Designing a minibinder for a cytidylyltransferase

How can a small protein satisfy the backbone hydrogen bonds of a target's strands while also suiting the hydrophobic and charged side chains around them? This site poses that problem. The target is 2-C-methyl-D-erythritol 4-phosphate cytidylyltransferase from Chlamydiota, and the binder has 76 residues.

Target sequence: MGLPLPKQFLILNGKPIAQHSLDVFASMPEIIEIVVVCAPEYHHLFDLSSVQAKLSFALPGNRRQDSVFNGLQELSLNPTLVSVHDTARPLITATLVHRIADAAEKYGAATAALPVKFTVRESDDFGLVVRTPNRSSMWEIQTPQIVRLSLLREGFANAHVKGLNVTDDVSLVELMGLPVQLIEGCHRNLKITTPEDLVIAQALCGRAL

Starting binder: MKYRIYAFLEIEPDNGDYKMTLEQFLQLMDYLIPKAASKGKIAYGVFELDEDGNVDAFNVGIMTEEEYRAFKAAAQ

Computed backbone of the complex, before any changes:
């Protein structure tokens, strides 16, 4: 019995969900190296024929932070920025990547995010409301998340020493007390987590590009 | 161009509650068959269905004809 196929290999508009992200990043000349964190049994599912950037694979880790760390070990060129992207978000655009990269250069770290448009509540462990946060300062985080390489390496070293678990890559920068710039992303940059999300993504493919 | 960017593309191994349908599995096979053929290889796929008709367990890949014959023999 093998592991279940990651949903990112399901077909969207004629190619795997994950292939859409790869194609966008591979089309950008400022992307000098690509690492795909993916178990070896799935490497053959990618179409690499159009990729001109140096591309390698890294083993997934037990936690997201471990997978990012494994990917960093595969670096063989000298980038200034690291862009971390969840391939469950196939409809990323080069324009969004550029906007986040510009902010990451200025602040050290930036992430795609959407302003929350719905009322939110904070609850206790029993499901009772304890407060209503100020929605105007609330954001739904997306990817890509872009960090200066030196800060990302320092963040991992700090988290390792303190034994910390983190929720995303920009959290390492936050734990060091450094600013993280939120960049308004795009509603089209949805994460495919349910079958309904795939239906939405298919409809959006007919209206994109 | 102001930056030199390393792109790190992540495949999350945990599907959560996502259940693959048989139709989605067959779409993947439709994608793999011509890809394998262009390399002179064989696309293979095996699956088991649960009570609701969703793919419960499976294996897919691309292999040489020799590898496929060995795989088939081991499965019998």
């Amino acid at each position: 019995m093998g592991l279940p196929l990651p949903k990112q290999f399901l077909i969207l508009n004629g190619k795997p969900i994950a292939q859409h992200s790869l194609d966008v990043f591979a089309s950008m000349p400022e992307i000098i190296e690509i690492v795909v964190v993916c178990a070896p049994e799935y490497h053959h599912l990618f179409d690499l024929s159009s990729v001109q950037a140096k591309l390698s694979f890294a083993l997934p880790g037990n936690r997201r932070q471990d997978s990012v760390f494994n990917g960093l070990q595969e670096l063989s060129l000298n980038p200034t920025l690291v862009s971390v992207h969840d391939t469950a978000r196939p409809l990323i655009t080069a324009t969004l990547v550029h906007r986040i990269a510009d902010a990451a250069e200025k602040y050290g770290a930036a992430t795609a995010a959407l302003p929350v448009k719905f009322t939110v509540r904070e609850s206790d462990d029993f499901g009772l409301v304890v407060r209503t946060p100020n929605r105007s300062s609330m954001w739904e985080i997306q990817t890509p998340q872009i960090v200066r390489l030196s800060l990302l390496r320092e963040g991992f070293a700090n988290a390792h020493v303190k034994g910390l678990n983190v929720t995303d890559d920009v959290s390492l920068v936050e734990l060091m007390g450094l600013p993280v710039q939120l960049i308004e992303g795009c509603h089209r940059n949805l994460k495919i987590t349910t079958p309904e999300d795939l239906v939405i993504a298919q409809a959006l493919c007919g209206r994109a590009l | 161009m102001k930056y030199r960017i390393y792109a790190f593309l992540e495949i999350e191994p945990d599907n959560g509650d996502y259940k693959m349908t048989l139709e989605q599995f067959l779409q993947l096979m439709d994608y793999l068959i011509p890809k394998a053929a262009s390399k002179g290889k064989i696309a293979y796929g095996v699956f088991e269905l649960d009570e609701d008709g969703n793919v419960d367990a499976f294996n897919v890949g691309i292999m040489t004809e020799e590898e496929y014959r060995a795989f088939k023999a081991a499965a019998q």

Every structure and outcome here is computed, and none is measured in an experiment. Each mutant is made from, and compared with, the template, meaning the best design so far. Replacements are always in the binder.

Mutant 1. Problem: We change Arg4 to Tyr and Ile11 to Thr in the first strand. Arg4 touches target Ile32, while Ile11 nestles among target residues including Pro6, Phe9, Cys38 and Phe46. True or false: predicted binding changes very little. Solution: True, and the template stays. Tyr4 keeps target Ile32 and adds Pro79, while Thr11 finds no lasting partner. The contacts do not explain why losing so much packing is tolerated.

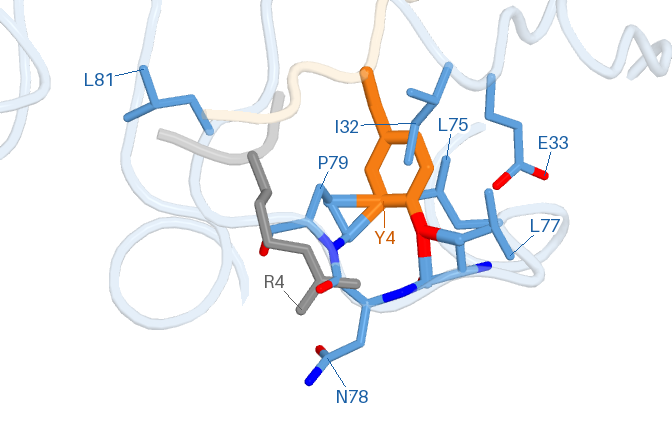
Arg4 to Tyr near target Ile32 and Pro79, with the old binder overlaid on the new pose, the old side chain gray, the new one orange and target residues blue. Throughout, dashed lines are the polar contacts of just the one model drawn; the text goes by what most predictions agree on, which may be fewer bonds.

Mutant 2. Problem: We change Asn15 to Val and Gln24 to Leu. Asn15, in a loop, hydrogen-bonds to the backbone of target Leu5 and Lys7; Gln24, in the first helix, touches target Leu10. Does the pair strengthen or weaken the modelled complex? Solution: It weakens it and is dropped. Val15 loses its hold, and Leu24 only grazes target Leu10. Valine's side chain cannot hydrogen-bond, a plausible cause, though neither replacement is tested alone.

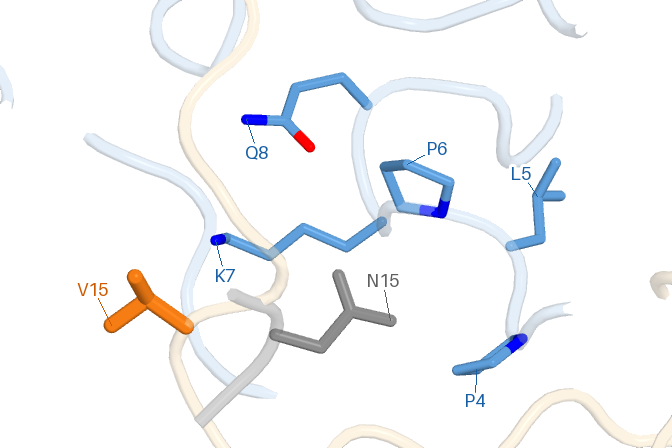
Asn15 to Val near target Leu5, Pro6 and Lys7.

Mutant 3. Problem: We change Glu10 to Met, at a first-strand position that forms a salt bridge with target Arg64. In your view, is the binder expected to stick better? Solution: No, predicted binding stays roughly where it was, and the template stands. Met10 preserves the backbone hydrogen bonds and rests against target Val37, Ser67 and His85. This packing may offset the lost charge pair.

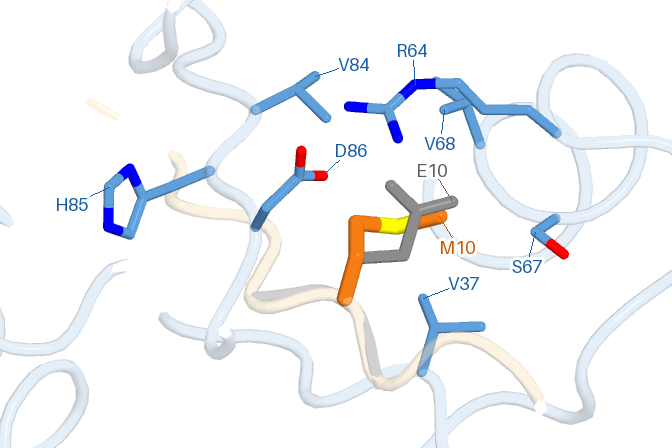
Glu10 to Met among target Val37, Arg64, Ser67 and His85.

Mutant 4. Problem: We change Ala7 to Val and Glu12 to Asn. Strand residue Ala7 contacts target Phe25, Ile31 and Ile34; loop residue Glu12 pairs with target Lys191 but lies near the like-charged Asp86. Would the pair be worth keeping? Solution: Not especially; computed binding barely changes. Val7 retains its backbone pairing but loses target Ile34. Asn12 gives up both an attraction and a repulsion, which may roughly cancel.

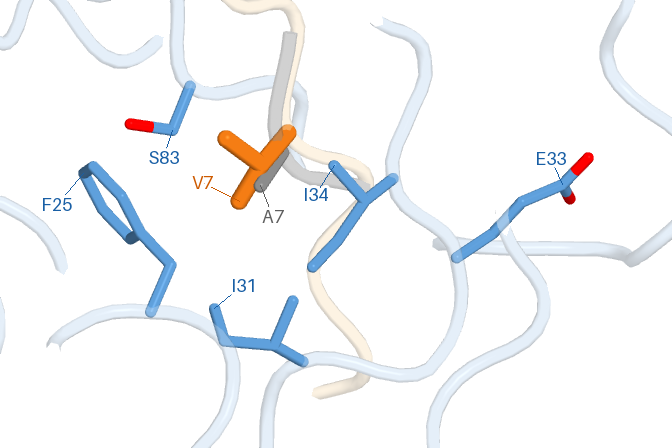
Ala7 to Val beside target Phe25, Ile31 and Ile34.

Mutant 5. Problem: We change Met20 to Arg, at a loop position lying against target Leu5 and Leu10. True or false: predicted binding changes very little. Solution: False; it deteriorates sharply, so Met20 stays. The mutant cannot be placed reliably on the target, leaving its contacts unknown. Presumably two leucines accommodate a nonpolar methionine far better than a charged group that needs water or a polar partner.

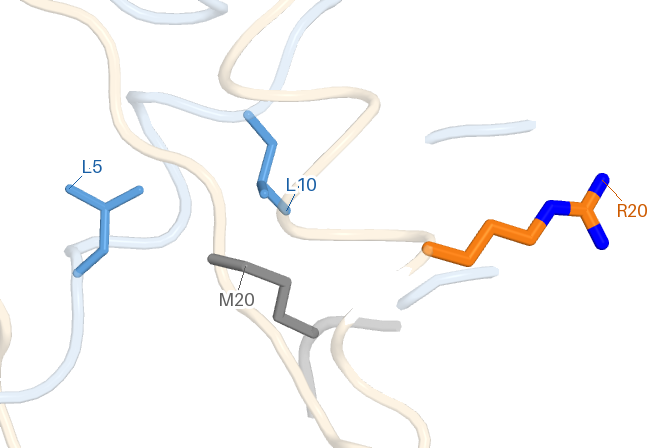
Met20 to Arg near target Leu5 and Leu10, with the mutant overlaid on the template's pose.

Mutant 6. Problem: We change Tyr31 to Leu in the first helix. The tyrosine meets target Ile11, Lys15 and Pro16 and hydrogen-bonds to the backbone of target Leu45. Does this strengthen or weaken the predicted complex? Solution: It weakens it, and we keep Tyr31. No dependable bound arrangement emerges, so we can only suspect that branched leucine is a poor substitute for a broad, flat ring.

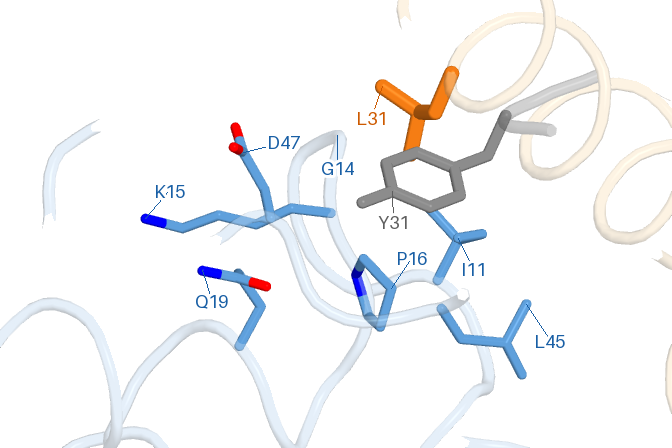
Tyr31 to Leu near target Ile11, Lys15, Pro16 and Leu45.

Mutant 7. Problem: We change that same Tyr31 to Phe, together with Phe58 to Glu in the third strand, where Phe58 touches target Pro4 and Leu5. Would you expect the binder to stick better? Solution: No, modelled binding is about the same, and the template stands. Phe31 still meets target Lys15 and Pro16, while Glu58 makes no persistent contact. Set beside the leucine result, this suggests that the ring at position 31 matters more than its hydroxyl.

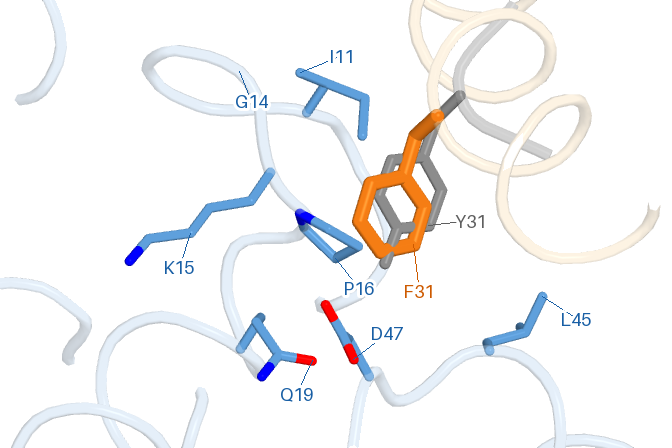
Tyr31 to Phe near target Ile11, Lys15 and Pro16.

Mutant 8. Problem: We change Tyr6 to Ser in the first strand. Tyr6 contacts target Glu33, Val35, Leu75, Pro79 and Val82 and hydrogen-bonds to the backbone of target Gly71. Would this replacement be worth keeping? Solution: Yes, predicted binding improves, and this becomes the template. Ser6 hydrogen-bonds to target Glu33, still touches Pro79 and preserves the backbone pairing. A smaller side chain may let the strand settle more comfortably between the target's strands.

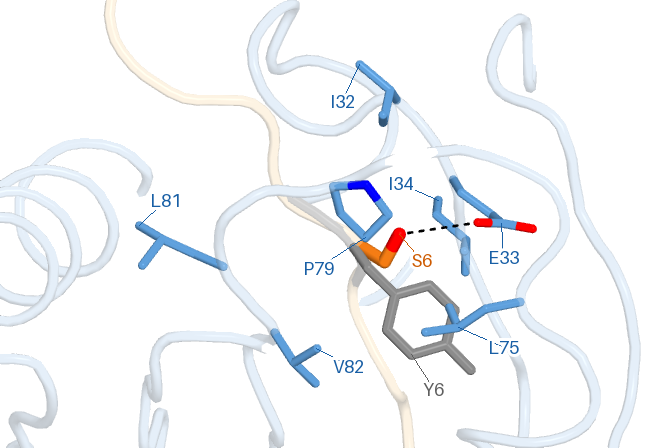
Tyr6 to Ser among target Glu33, Leu75, Pro79 and Val82.

Mutant 9. Problem: We change Tyr18 to Thr and Gln24 to Leu. Loop residue Tyr18 spans target Lys7, Leu10, Thr194 and Pro195, and Gln24 shares that Leu10. True or false: computed binding changes very little. Solution: False; it deteriorates greatly, and both are dropped. Thr18 and Leu24 touch only target Leu10, and binder Asn15 loses its hydrogen bonds to the target. The ring may brace the whole loop, although Leu24 could share the blame.

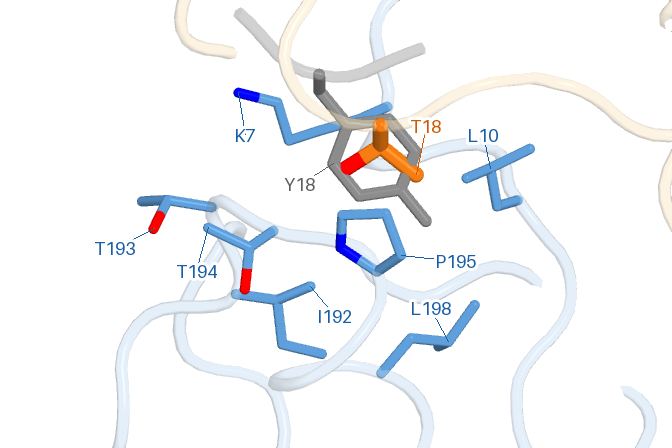
Tyr18 to Thr near target Lys7, Leu10, Thr194 and Pro195.

Mutant 10. Problem: We change Glu12 to Leu, replacing the loop carboxylate near target Lys191 and Asp86. Does this strengthen or weaken the modelled complex? Solution: It weakens it, so Glu12 stays. Leu12 lies against target Arg64 and Asp86, and binder Asn15 again loses its hydrogen bonds. Since asparagine is tolerated here, the missing salt bridge is a less likely cause than a greasy group among charges unsettling the loop.

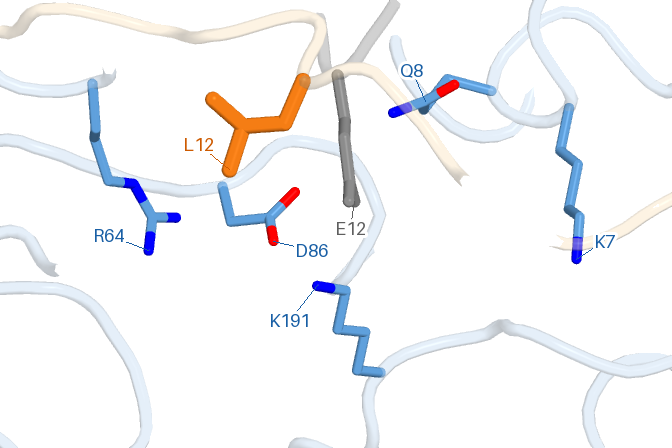
Glu12 to Leu near target Arg64, Asp86 and Lys191.

Mutant 11. Problem: We change Asp14 to Glu and Gln24 to Val. Loop residue Asp14 brushes target Lys7, and Gln24 rests on target Leu10. What is your view: does the binder stick better in the prediction? Solution: No, predicted binding is far worse, and neither is kept. The contacts are essentially unchanged and do not explain the loss. Valine's low helix propensity may contribute, but the two effects cannot be separated.

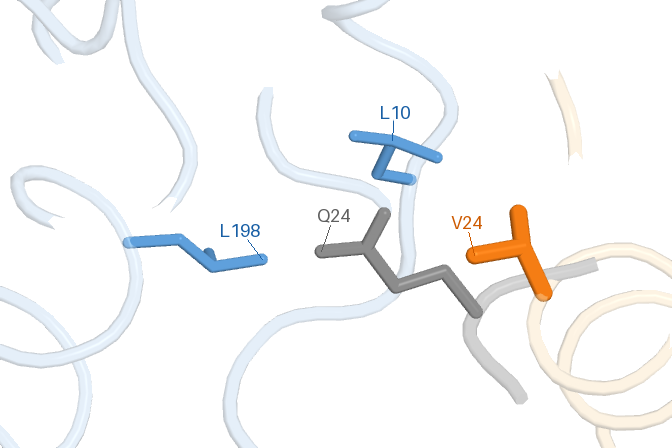
Gln24 to Val beside target Leu10 and Leu198.

Mutant 12. Problem: We change Val46 to Glu in the second strand, where the valine touches target Met1. If adopted, would it be worth keeping? Solution: Yes, computed binding improves, and this is the new template. Glu46 has no steady partner on the target. However, binder Ala57 now pairs backbone to backbone with target Leu5, and binder Phe58 trades that leucine for target Met1. The benefit may therefore come indirectly, through the third strand.

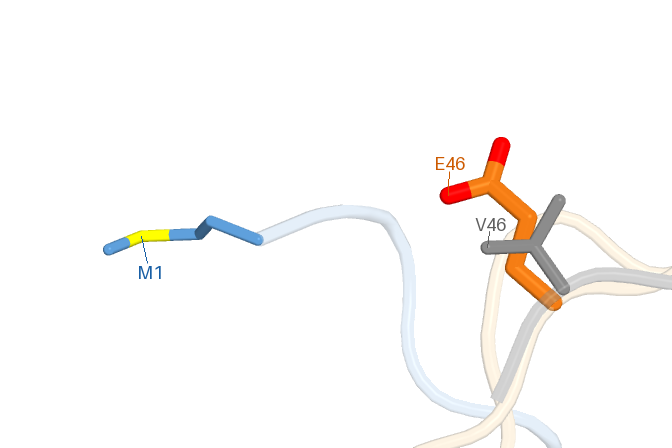
Val46 to Glu near target Met1.

Mutant 13. Problem: We change Lys35 to Phe in the first helix and Gly61 to Lys in the fourth strand. Lys35 skims target His44, Phe46 and Asp47, and Gly61 lightly touches target His44 and Leu45. True or false: predicted binding changes very little. Solution: False; it improves, and both enter the template. Phe35 settles against target Asp47, while Lys61 only grazes target His44. Firmer packing by the ring is a possible reason, but the credit belongs to the pair.

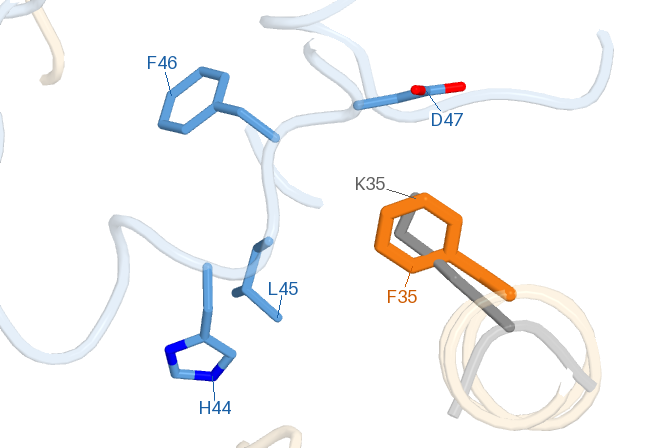
Lys35 to Phe beside target His44, Phe46 and Asp47.

Mutant 14. Problem: We change Glu12 to Arg and Asp56 to Asn. Glu12 still pairs with target Lys191 near Asp86, and third-strand Asp56 contacts target Pro4. Do these strengthen or weaken the modelled complex? Solution: They do neither, and the template stands. Arg12 loses the salt bridge but makes a backbone hydrogen bond to target Gln8, and Asn56 scarcely reaches target Pro4. Position 12 seems to accept either charge.

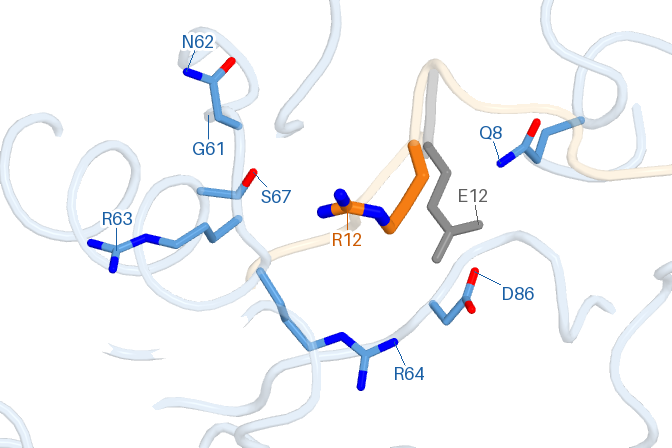
Glu12 to Arg near target Gln8, Arg64 and Asp86.

Mutant 15. Problem: We change Ser6 to Ala, where the serine hydrogen-bonds to target Glu33 and touches Pro79. Would you expect the binder to stick better? Solution: No, predicted binding stays about level, and Ser6 remains. Ala6 contacts target Leu75 and Pro79 and keeps the backbone pairing. Serine's advantage over tyrosine therefore probably owes more to small size than to its hydrogen bond.

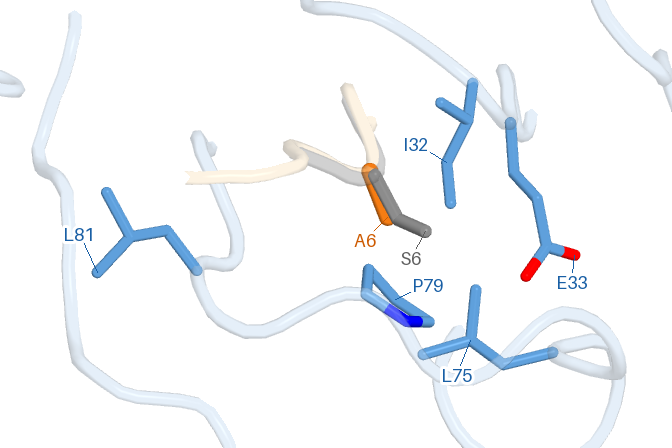
Ser6 to Ala near target Glu33, Leu75 and Pro79.

The best design overall is mutant 13, which carries Tyr6 to Ser, Lys35 to Phe, Val46 to Glu and Gly61 to Lys. Its complex is modelled with confidence, and its predicted binding is far better than the starting binder's.

Final binder: MKYRISAFLEIEPDNGDYKMTLEQFLQLMDYLIPFAASKGKIAYGEFELDEDGNVDAFNVKIMTEEEYRAFKAAAQ

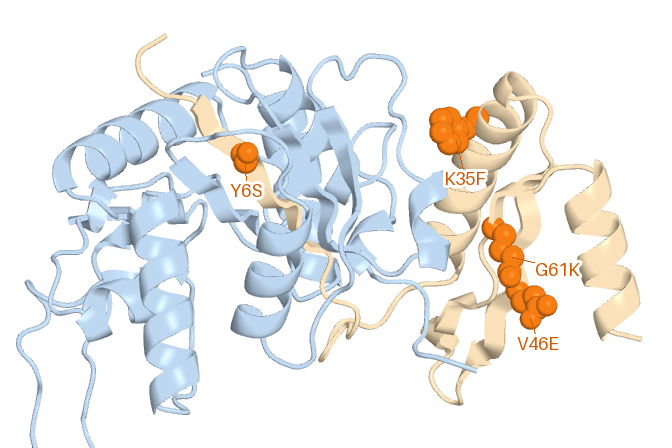
The whole final complex, with the target pale blue, the binder pale orange and side chains that differ from the start as orange spheres.

What, then, does this target want? The predictions favor a binder strand, residues 4 to 11, that pairs with target backbone on both sides, with Phe8 and Leu9 in hydrophobic surroundings and a small side chain at position 6. Elsewhere in the binder they favor nonpolar Met20, an aromatic ring at 31, a polar or charged residue at 12, Glu46, and Phe35 together with Lys61. They also support retaining hydrogen-bonding Asn15, aromatic Tyr18 and Gln24, though that evidence comes from paired replacements. They argue against arginine at 20, leucine at 12 or 31, and changes that loosen the Asn15 loop from the target's backbone.